The target is a BTB domain-containing protein from Strongylidae, and the sequence shown may be one domain of it.

Target sequence: MRQSTRSSSMIRSLPFSTADFNMPVVLNVGGTRFETSLETLKKNPGPRDRSMLANLNYVEGEEMFIDRDPAHFVVILNYLRDGSVSIDEDECTLAEIKREAQFYGLEDLVQHIEGLISRALLASVPFDFLRNLTPGDAFAIRRNYP

The binder is a 74-residue minibinder.

Starting binder sequence: SYSPGFKLMLGLIDVILKTEDVPEDVREKEVEKEVRKMVKKVLKESGLGTDNTGAIDTMTEAFSEFILDLLDNN

Backbone model:
């Protein structure tokens, strides 16, 4: 029955439990604690995402231990929160983040990061130096840096 | 312990030197082949290897265009 004898009963008659969506969850990732919502953890933002975190069973008041490096976990969480993420890192760090995205089953994030790596590598090549390189200098460089 | 960008630069120099004397009618295909081989090698050596052929295609196209433009203007 939707009708309530008290105002608190009327609030509790909402069609779904907001506690399930707003339930705080503490993740212990390699000894570092992250707090987020159950709603965030149940998301698969991209169509190819198969998030490991969405398939875990969370218990209110109990932390969930994950035996992974926490160093880049905030990137994973922000991707789940927002459905996208901006990552301003070098290609070696991007590769570390990619490995974590792979572990958590976030294939669309993996593909996004691979695009960032290729763009970072293109940006790292000194094309102006190469454009002005003489044949003698080219030979000397290859001899001295085999 | 070369950076990936430095390895790519060295690889581009190798491709330029290898392809500068290739006949013009087959130059585009030979440059593309050598660039693609070099890109895959550098990515693997740098721990940046990928199954994503789109990323490899993008880099190969950009580097090939650079080399072909360089060879055509010299």
């Amino acid at each position: 029955m939707r009708q309530s004898t008290r105002s608190s009963s009327m609030i509790r008659s909402l069609p779904f439990s907001t506690a399930d969506f707003n339930m705080p969850v503490v993740l212990n990732v390699g000894g570092t604690r992250f707090e987020t919502s159950l709603e965030t953890l149940k998301k698969n933002p991209g169509p190819r995402d198969r998030s490991m975190l969405a398939n875990l069973n969370y218990v209110e008041g109990e932390e969930m231990f994950i035996d992974r490096d926490p160093a880049h976990f905030v990137v994973i969480l922000n991707y789940l929160r927002d459905g996208s993420v901006s990552i301003d890192e070098d290609e070696c760090t991007l590769a570390e983040i990619k490995r974590e995205a792979q572990f958590y089953g976030l294939e669309d994030l993996v593909q996004h990061i691979e695009g960032l790596i290729s763009r970072a590598l293109l940006a790292s090549v000194p094309f102006d130096f190469l454009r002005n390189l003489t044949p003698g200098d080219a030979f000397a460089i290859r001899r001295n840096y085999p | 312990s070369y950076s990936p960008g430095f390895k790519l630069m060295l690889g581009l120099i190798d491709v330029i030197l290898k392809t500068e004397d290739v006949p013009e009618d087959v130059r585009e295909k030979e440059v593309e082949k050598e660039v693609r081989k070099m890109v895959k090698k550098v990515l693997k050596e740098s721990g940046l290897g990928t199954d994503n052929t789109g990323a490899i295609d993008t880099m190969t196209e950009a580097f090939s265009e650079f080399i072909l433009d360089l060879l055509d203007n010299n």

The site is mostly helical. Much of it is greasy: Leu121, Leu122, Val125, Phe127, Leu130 and Ile141 of the target offer nonpolar surface. Around them sit charged residues, among them Lys98, Arg99, Glu114, Arg131 and Arg142. The binder meets this surface with helix 1 (from about Pro4 to Leu17), a loop around residues 47 to 53, and helix 3 (from about residue 54 to Leu70). All structures and all changes in binding described here are computed, not measured. Each variant is compared with the running best, and its changes are carried forward only if it is predicted to do better.

The first variant changes one loop residue, G49L. If G49L is introduced into the binder, predicted binding to the target will stay about the same. Gly49 has no side chain, and its backbone hydrogen-bonds to the target's Lys98. Leu49 gives up that bond and packs against Glu114 and Ile117 instead. One plausible reading is that the new nonpolar contact roughly pays for the lost polar one.

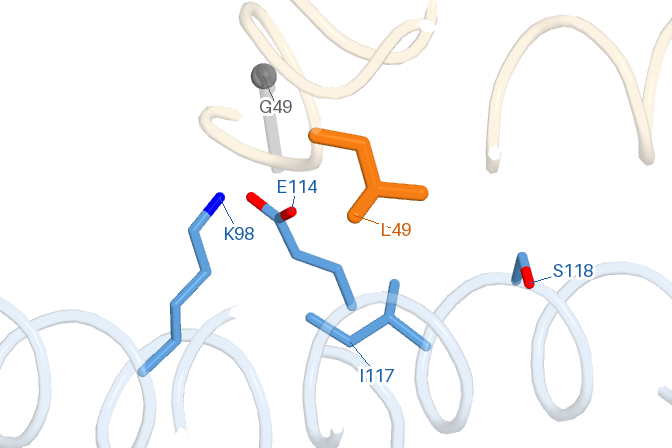
Close-up of G49L, with the old side chain in gray, the new one in orange, and the target's Lys98, Glu114, Ile117 and Ser118 in blue. Each close-up shows one of several predicted models, with close polar atoms joined by dashes; a bond that most other predictions lack is treated as absent in the text.

Next comes G5L, near the start of helix 1. G5L seems to leave predicted affinity intact. Gly5 only grazes the target's Ser124 and Val125, whereas Leu5 packs against both. Elsewhere, the binder's Leu8 lets go of Val125 and Met9 of Leu130. The larger side chain may simply be trading one set of nonpolar contacts for another.

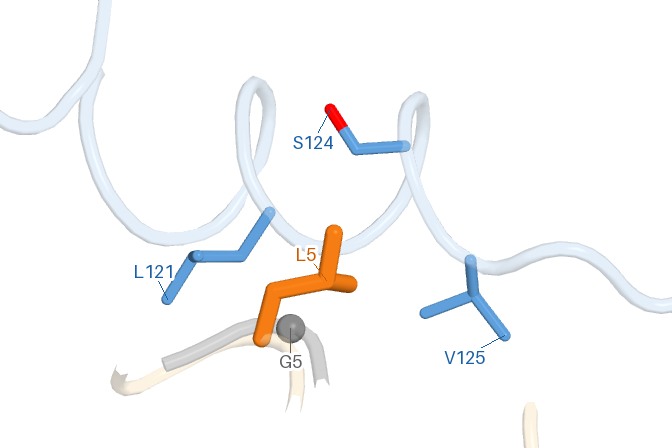
Close-up of G5L, showing the target's Leu121, Ser124 and Val125.

The next variant is L12K, in the middle of helix 1. Given L12K, the model would expect binding that is greatly diminished. Leu12 packs against the target's Leu130. With Lys12 the prediction settles on no reliable placement, so its new contacts cannot be read. A likely reason is that a positive charge is a poor match for the nonpolar surface that Leu12 faces.

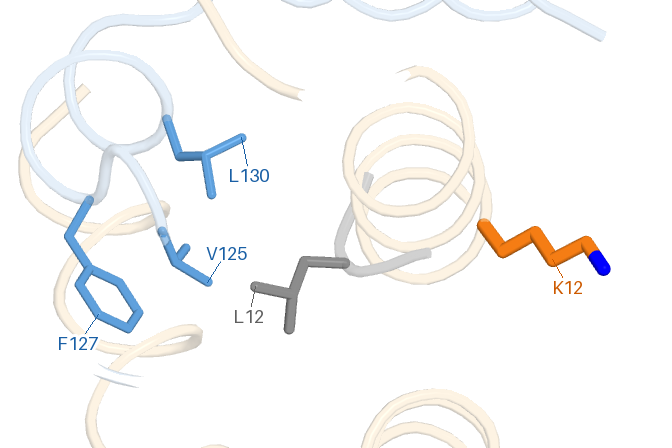
Close-up of L12K, with the variant laid onto the earlier design's pose and the target's Val125, Phe127 and Leu130 shown.

Two changes now come together: P4F at the start of helix 1 and L70M near the end of helix 3. Substitution set P4F, L70M; predicted standing against the running best: matches it. Phe4 packs against Glu91, Cys92 and Leu121 of the target, where Pro4 only brushes the last two. Met70 keeps Leu70's contact with Arg131. Meanwhile, the loop's hydrogen bonds shift between Glu114 and Lys98. The larger aromatic ring explains the extra contact, but nothing here separates the effects of the two changes.

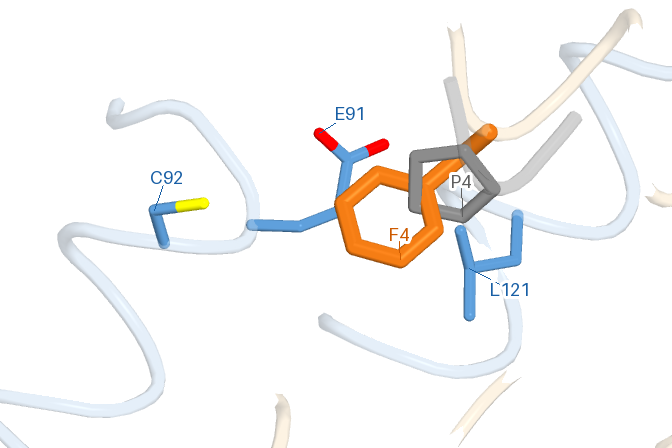
Close-up of P4F, showing the target's Glu91, Cys92 and Leu121.

L17H sits at the far end of helix 1. Engineered into the running best, the L17H change preserves predicted binding to the target. Leu17 packs against the target's Ala138, and His17 holds no lasting contact. Ala138 is small, so the lost contact was probably a minor one.

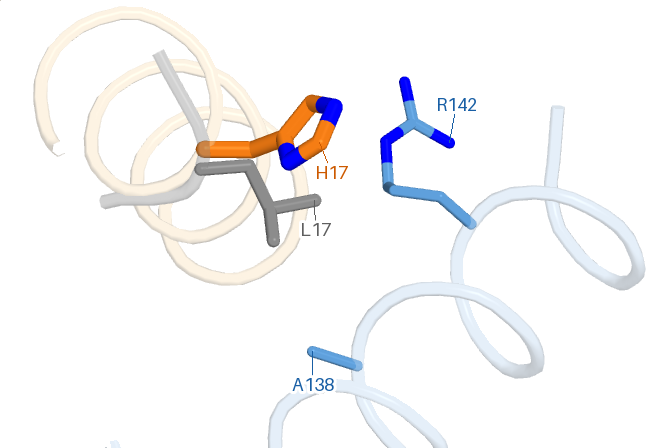
Close-up of L17H, showing the target's Ala138 and Arg142.

The next pair, Y2L and F6V, trims two aromatic residues at the binder's front end. The Y2L, F6V variant's predicted grip on the target is no tighter or looser than before. Both Tyr2 and Phe6 pack against the target's Tyr145. Leu2 still does, while the shorter Val6 does not. One nonpolar partner for Tyr145 may be enough here, though the two changes are tested only as a pair.

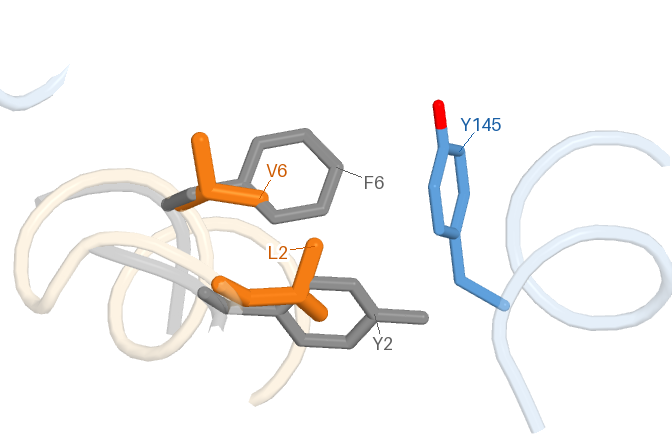
Close-up of Y2L and F6V, showing the target's Tyr145.

Y2W returns to the same loop residue and enlarges it. If Y2W is introduced into the binder, predicted binding to the target will stay about the same. Tyr2 and Trp2 both pack against the target's Tyr145. Both are aromatic, so the swap probably keeps the character of the contact.

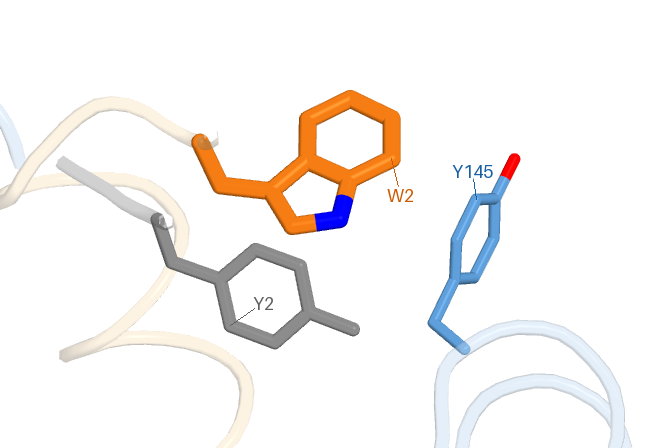
Close-up of Y2W, showing the target's Tyr145.

G47M in the loop is now paired with L70E in helix 3. G47M and L70E together seem to diminish predicted affinity. Gly47 barely meets the target's Ala95, and Met47 makes no stable contact at all. Glu70 gains a salt bridge with Arg131, along with a backbone hydrogen bond to it, and packs against Phe127. On paper that looks attractive. Elsewhere, though, Thr50 and Asn52 lose their hydrogen bonds to Glu114, and Met9 leaves Phe129. Those losses may outweigh the new charge pairing, but the blame cannot be assigned to either change.

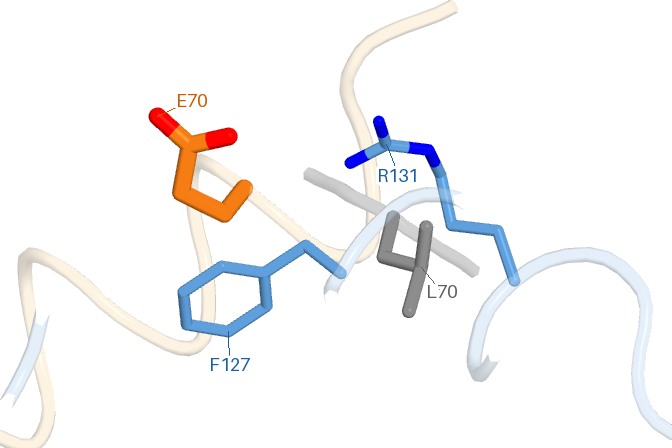
Close-up of L70E, with the old binder laid onto the new pose and the target's Phe127 and Arg131 shown.

D14Q removes a negative charge from helix 1. Given D14Q, the model would expect binding that is unaltered. Asp14 packs against the target's Arg142 and forms a salt bridge with it. Gln14 is uncharged, cannot form that bridge, and only lightly meets Arg142. Leu17 picks up a contact with Arg142, while Leu10 and Ile13 lose theirs. The salt bridge therefore appears to contribute little to the predicted binding.

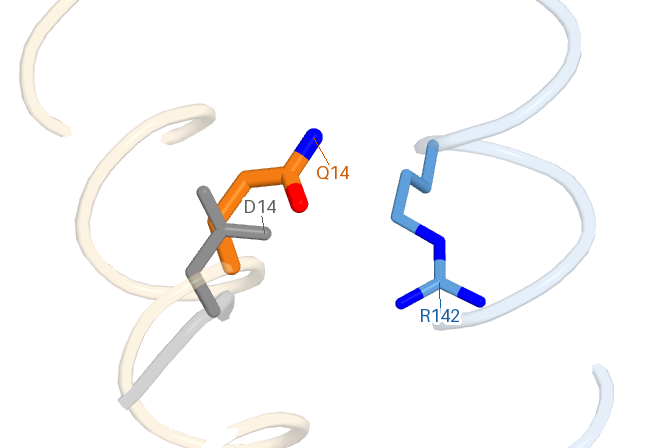
Close-up of D14Q, showing the target's Arg142.

N52K puts a positive charge in the loop. Substitution set N52K; predicted standing against the running best: matches it. Asn52 packs against the target's Glu114 and hydrogen-bonds to it. Lys52 instead forms a salt bridge with Glu107, its opposite in charge. The model seems to value the two polar arrangements about equally.

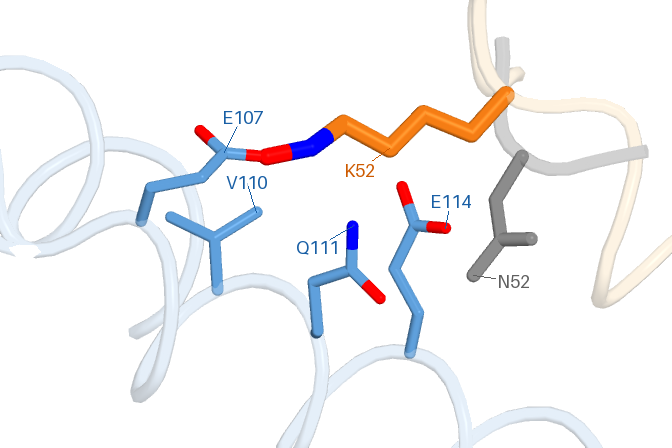
Close-up of N52K, showing the target's Glu107, Val110, Gln111 and Glu114.

Next, F6M in helix 1 is paired with G54S at the start of helix 3. Engineered into the running best, the F6M, G54S pair tightens predicted binding to the target. Met6 keeps Phe6's packing against Tyr145. Gly54 has no settled contact, but at Ser54 the backbone hydrogen-bonds to Glu114. Thr50 and Asn52 lose their own hydrogen bonds to that same residue. The contacts do not clearly account for the gain, and neither change can claim it alone. Both are carried forward.

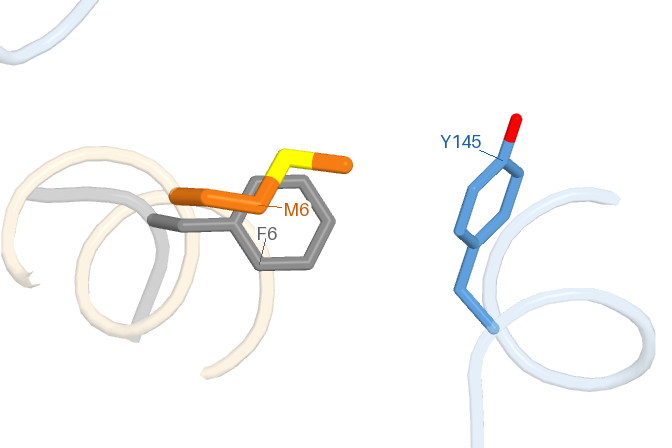
Close-up of F6M, showing the target's Tyr145.

F66Y adds a single hydroxyl group in helix 3. The F66Y variant's predicted grip on the target is looser than before. Phe66 packs against the target's Phe127, Leu130 and Arg131. Tyr66 keeps all three contacts, and its side chain gains a hydrogen bond to the backbone of Arg131. A contact list alone would suggest an improvement. The added polar group may carry a cost beside nonpolar Phe127 and Leu130.

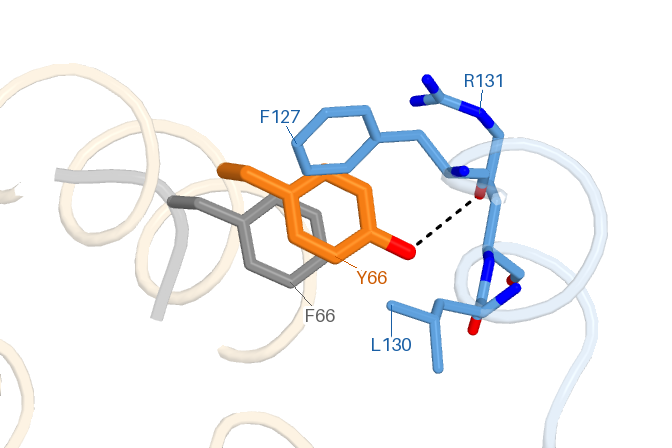
Close-up of F66Y, showing the target's Phe127, Leu130 and Arg131.

N52L revisits the loop, this time with a nonpolar side chain. If N52L is introduced into the binder, predicted binding to the target will improve. In the running best, Asn52 has only light contact with the target's Lys98 and Glu114. Leu52 packs against both and also reaches Ile117. Thr53 gains a backbone hydrogen bond to Glu114, while Leu48 leaves Leu121. Nonpolar contact with Ile117, which neither Asn52 nor Lys52 makes, is a reasonable explanation. Leu52 joins the running best.

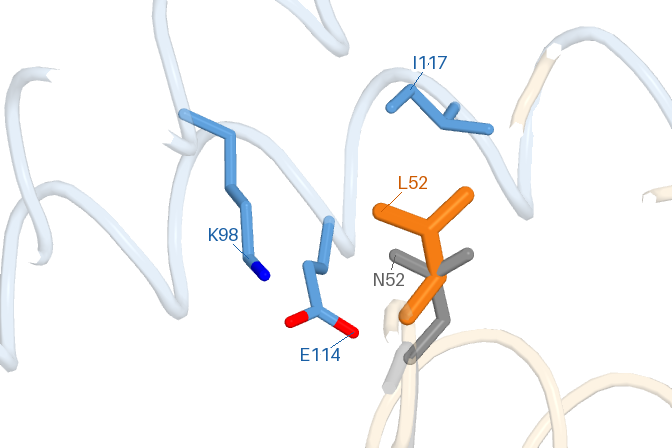
Close-up of N52L, showing the target's Lys98, Glu114 and Ile117.

S54L tests the recently introduced serine. S54L seems to leave predicted affinity intact. Ser54 hydrogen-bonds to the target's Gln111, and its backbone bonds to Glu114. Leu54 keeps the backbone bond and packs against both residues, but loses the bond to Gln111. Added nonpolar bulk may offset that lost polar contact, so Ser54 stays.

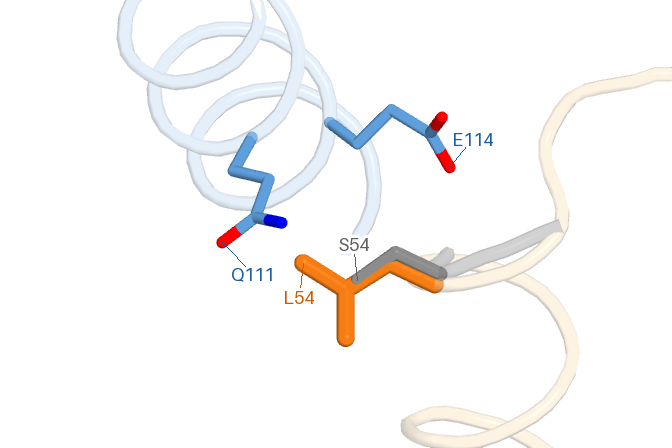
Close-up of S54L, showing the target's Gln111 and Glu114.

Y2L now returns alongside I13K, in the middle of helix 1. Given Y2L and I13K, the model would expect binding that is diminished. Ile13 packs against Leu130, Leu133, Ala138, Ile141 and Arg142 of the target, and Lys13 keeps only Leu130. Leu2 loses Tyr145, and Asp14 loses its salt bridge with Arg142. A charged side chain is likely a poor fit for Ile13's largely nonpolar surroundings, though the two changes are not separated.

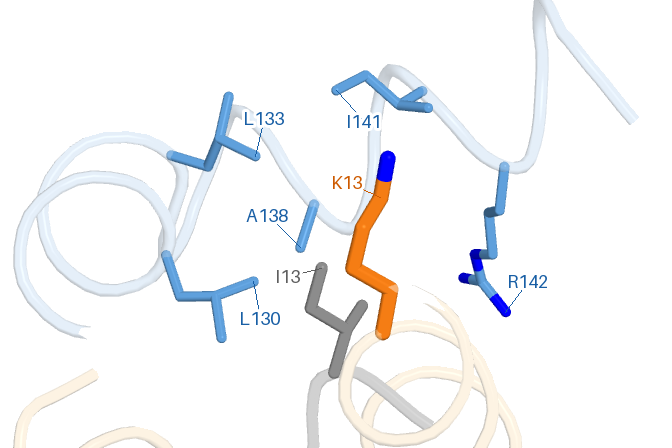
Close-up of I13K, showing the target's Leu130, Leu133, Ala138, Ile141 and Arg142.

I13V and F63L make two nonpolar side chains smaller, in helices 1 and 3. Substitution set I13V, F63L; predicted standing against the running best: matches it. Val13 keeps Ala138 and Ile141 but gives up Leu130, Leu133 and Arg142. Leu63 holds Leu122 and Phe127 but not Val125. Both positions remain nonpolar, which may be why the pair is tolerated.

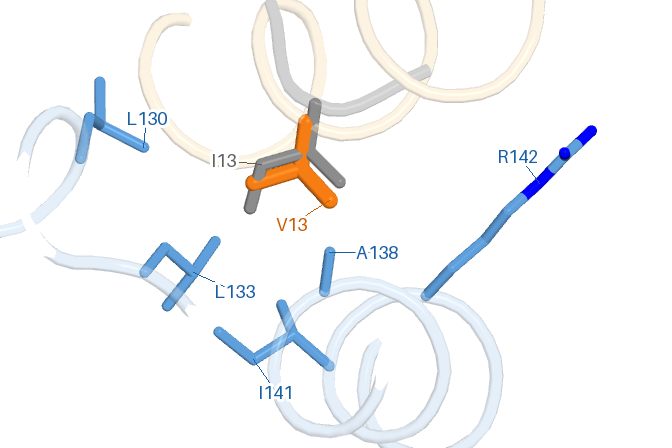
Close-up of I13V, showing the target's Leu130, Leu133, Ala138, Ile141 and Arg142.

L48I swaps one loop residue for another of the same size. Engineered into the running best, the L48I change tightens predicted binding to the target. Leu48 packs against the target's Glu91 and Cys92, and its backbone hydrogen-bonds to Arg99. Ile48 keeps Glu91 and the backbone bond but loses Cys92. The contacts therefore do not explain the gain. Ile48 is carried forward.

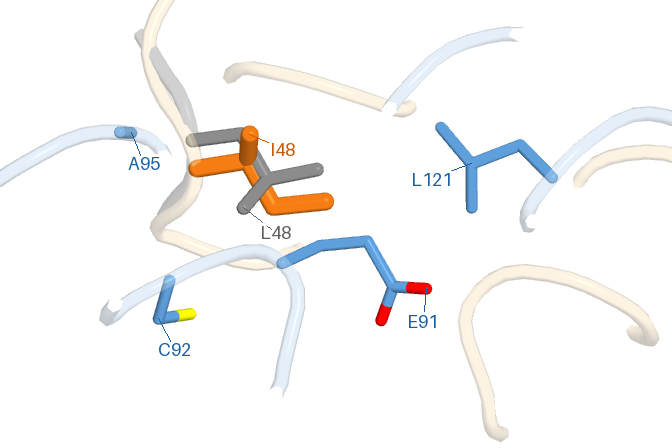
Close-up of L48I, showing the target's Glu91, Cys92, Ala95 and Leu121.

A62G removes a methyl group from helix 3. The A62G variant's predicted grip on the target is no tighter or looser than before. Ala62 packs against the target's Leu122, which Gly62 hardly reaches. Met59 also leaves Leu122, while Leu12 gains Val125. The side chain removed is very small, so its loss may matter little.

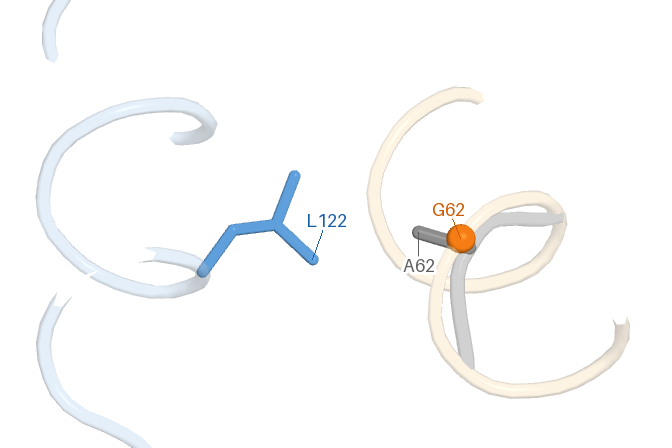
Close-up of A62G, showing the target's Leu122.

The final variant pairs L43I in helix 2 with M59K in helix 3. If L43I and M59K are introduced into the binder, predicted binding to the target will weaken greatly. Leu43 has slight contact with Leu121, and Ile43 has none that lasts. Met59 packs against Ser118, Leu121 and Leu122. Lys59 keeps only Ser118, adding hydrogen bonds to it. The loop also loses Asp51's salt bridges with Lys98 and Arg99. Placing a charge where Met59 met two leucines is a likely cause, though L43I is never tested apart from it.

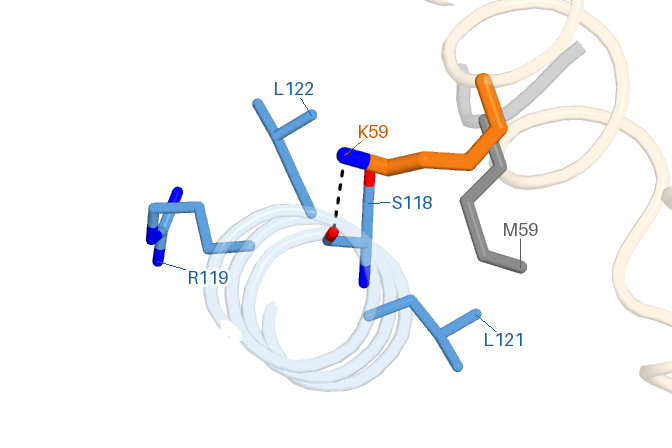
Close-up of M59K, showing the target's Ser118, Arg119, Leu121 and Leu122.

The overall best is therefore the design carrying F6M, G54S, N52L and L48I, predicted to bind far better than the starting one.

Final binder sequence: SYSPGMKLMLGLIDVILKTEDVPEDVREKEVEKEVRKMVKKVLKESGIGTDLTSAIDTMTEAFSEFILDLLDNN

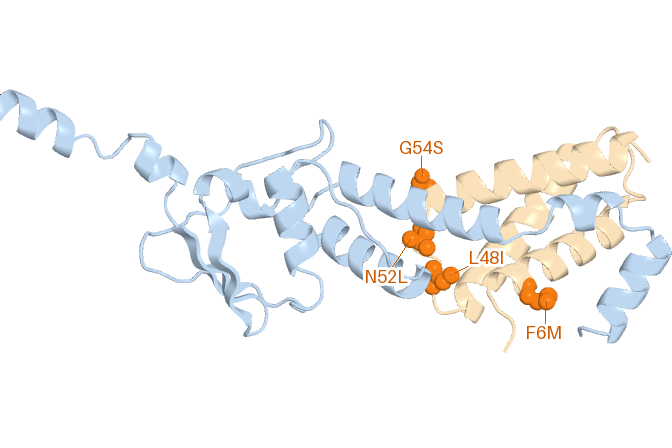
The whole final complex, with the target in pale blue, the binder in pale orange, and the side chains that differ from the start as orange spheres.

What does this target want from a binder? The predictions favor a nonpolar core across helices 1 and 3. Leu12 is the clearest case, since lysine there is very costly on its own. Ile13 and Met59 point the same way, though their lysine variants each carried a second change. Valine at 13 and leucine at 63 are tolerated together, so nonpolar character seems to matter more than exact shape. At 66 the predictions favor phenylalanine over tyrosine, even though tyrosine adds a hydrogen bond.

In the loop, leucine at 52 is favored, packing by Lys98, Glu114 and Ile117, and isoleucine at 48 is favored for reasons the contacts do not show. Methionine at 6 with serine at 54 helps as a pair. Residue 2 can be tyrosine or tryptophan, facing Tyr145. Residues 5, 14, 17, 49 and 62 look forgiving of the single changes tried.

What the predictions advise against is putting charge into the greasy core, or trusting a new polar contact by itself. Glutamate at 70 gains a salt bridge within a pair that does worse, and losing Asp14's salt bridge costs nothing noticeable. Counting attractive contacts is no substitute for asking what surrounds them.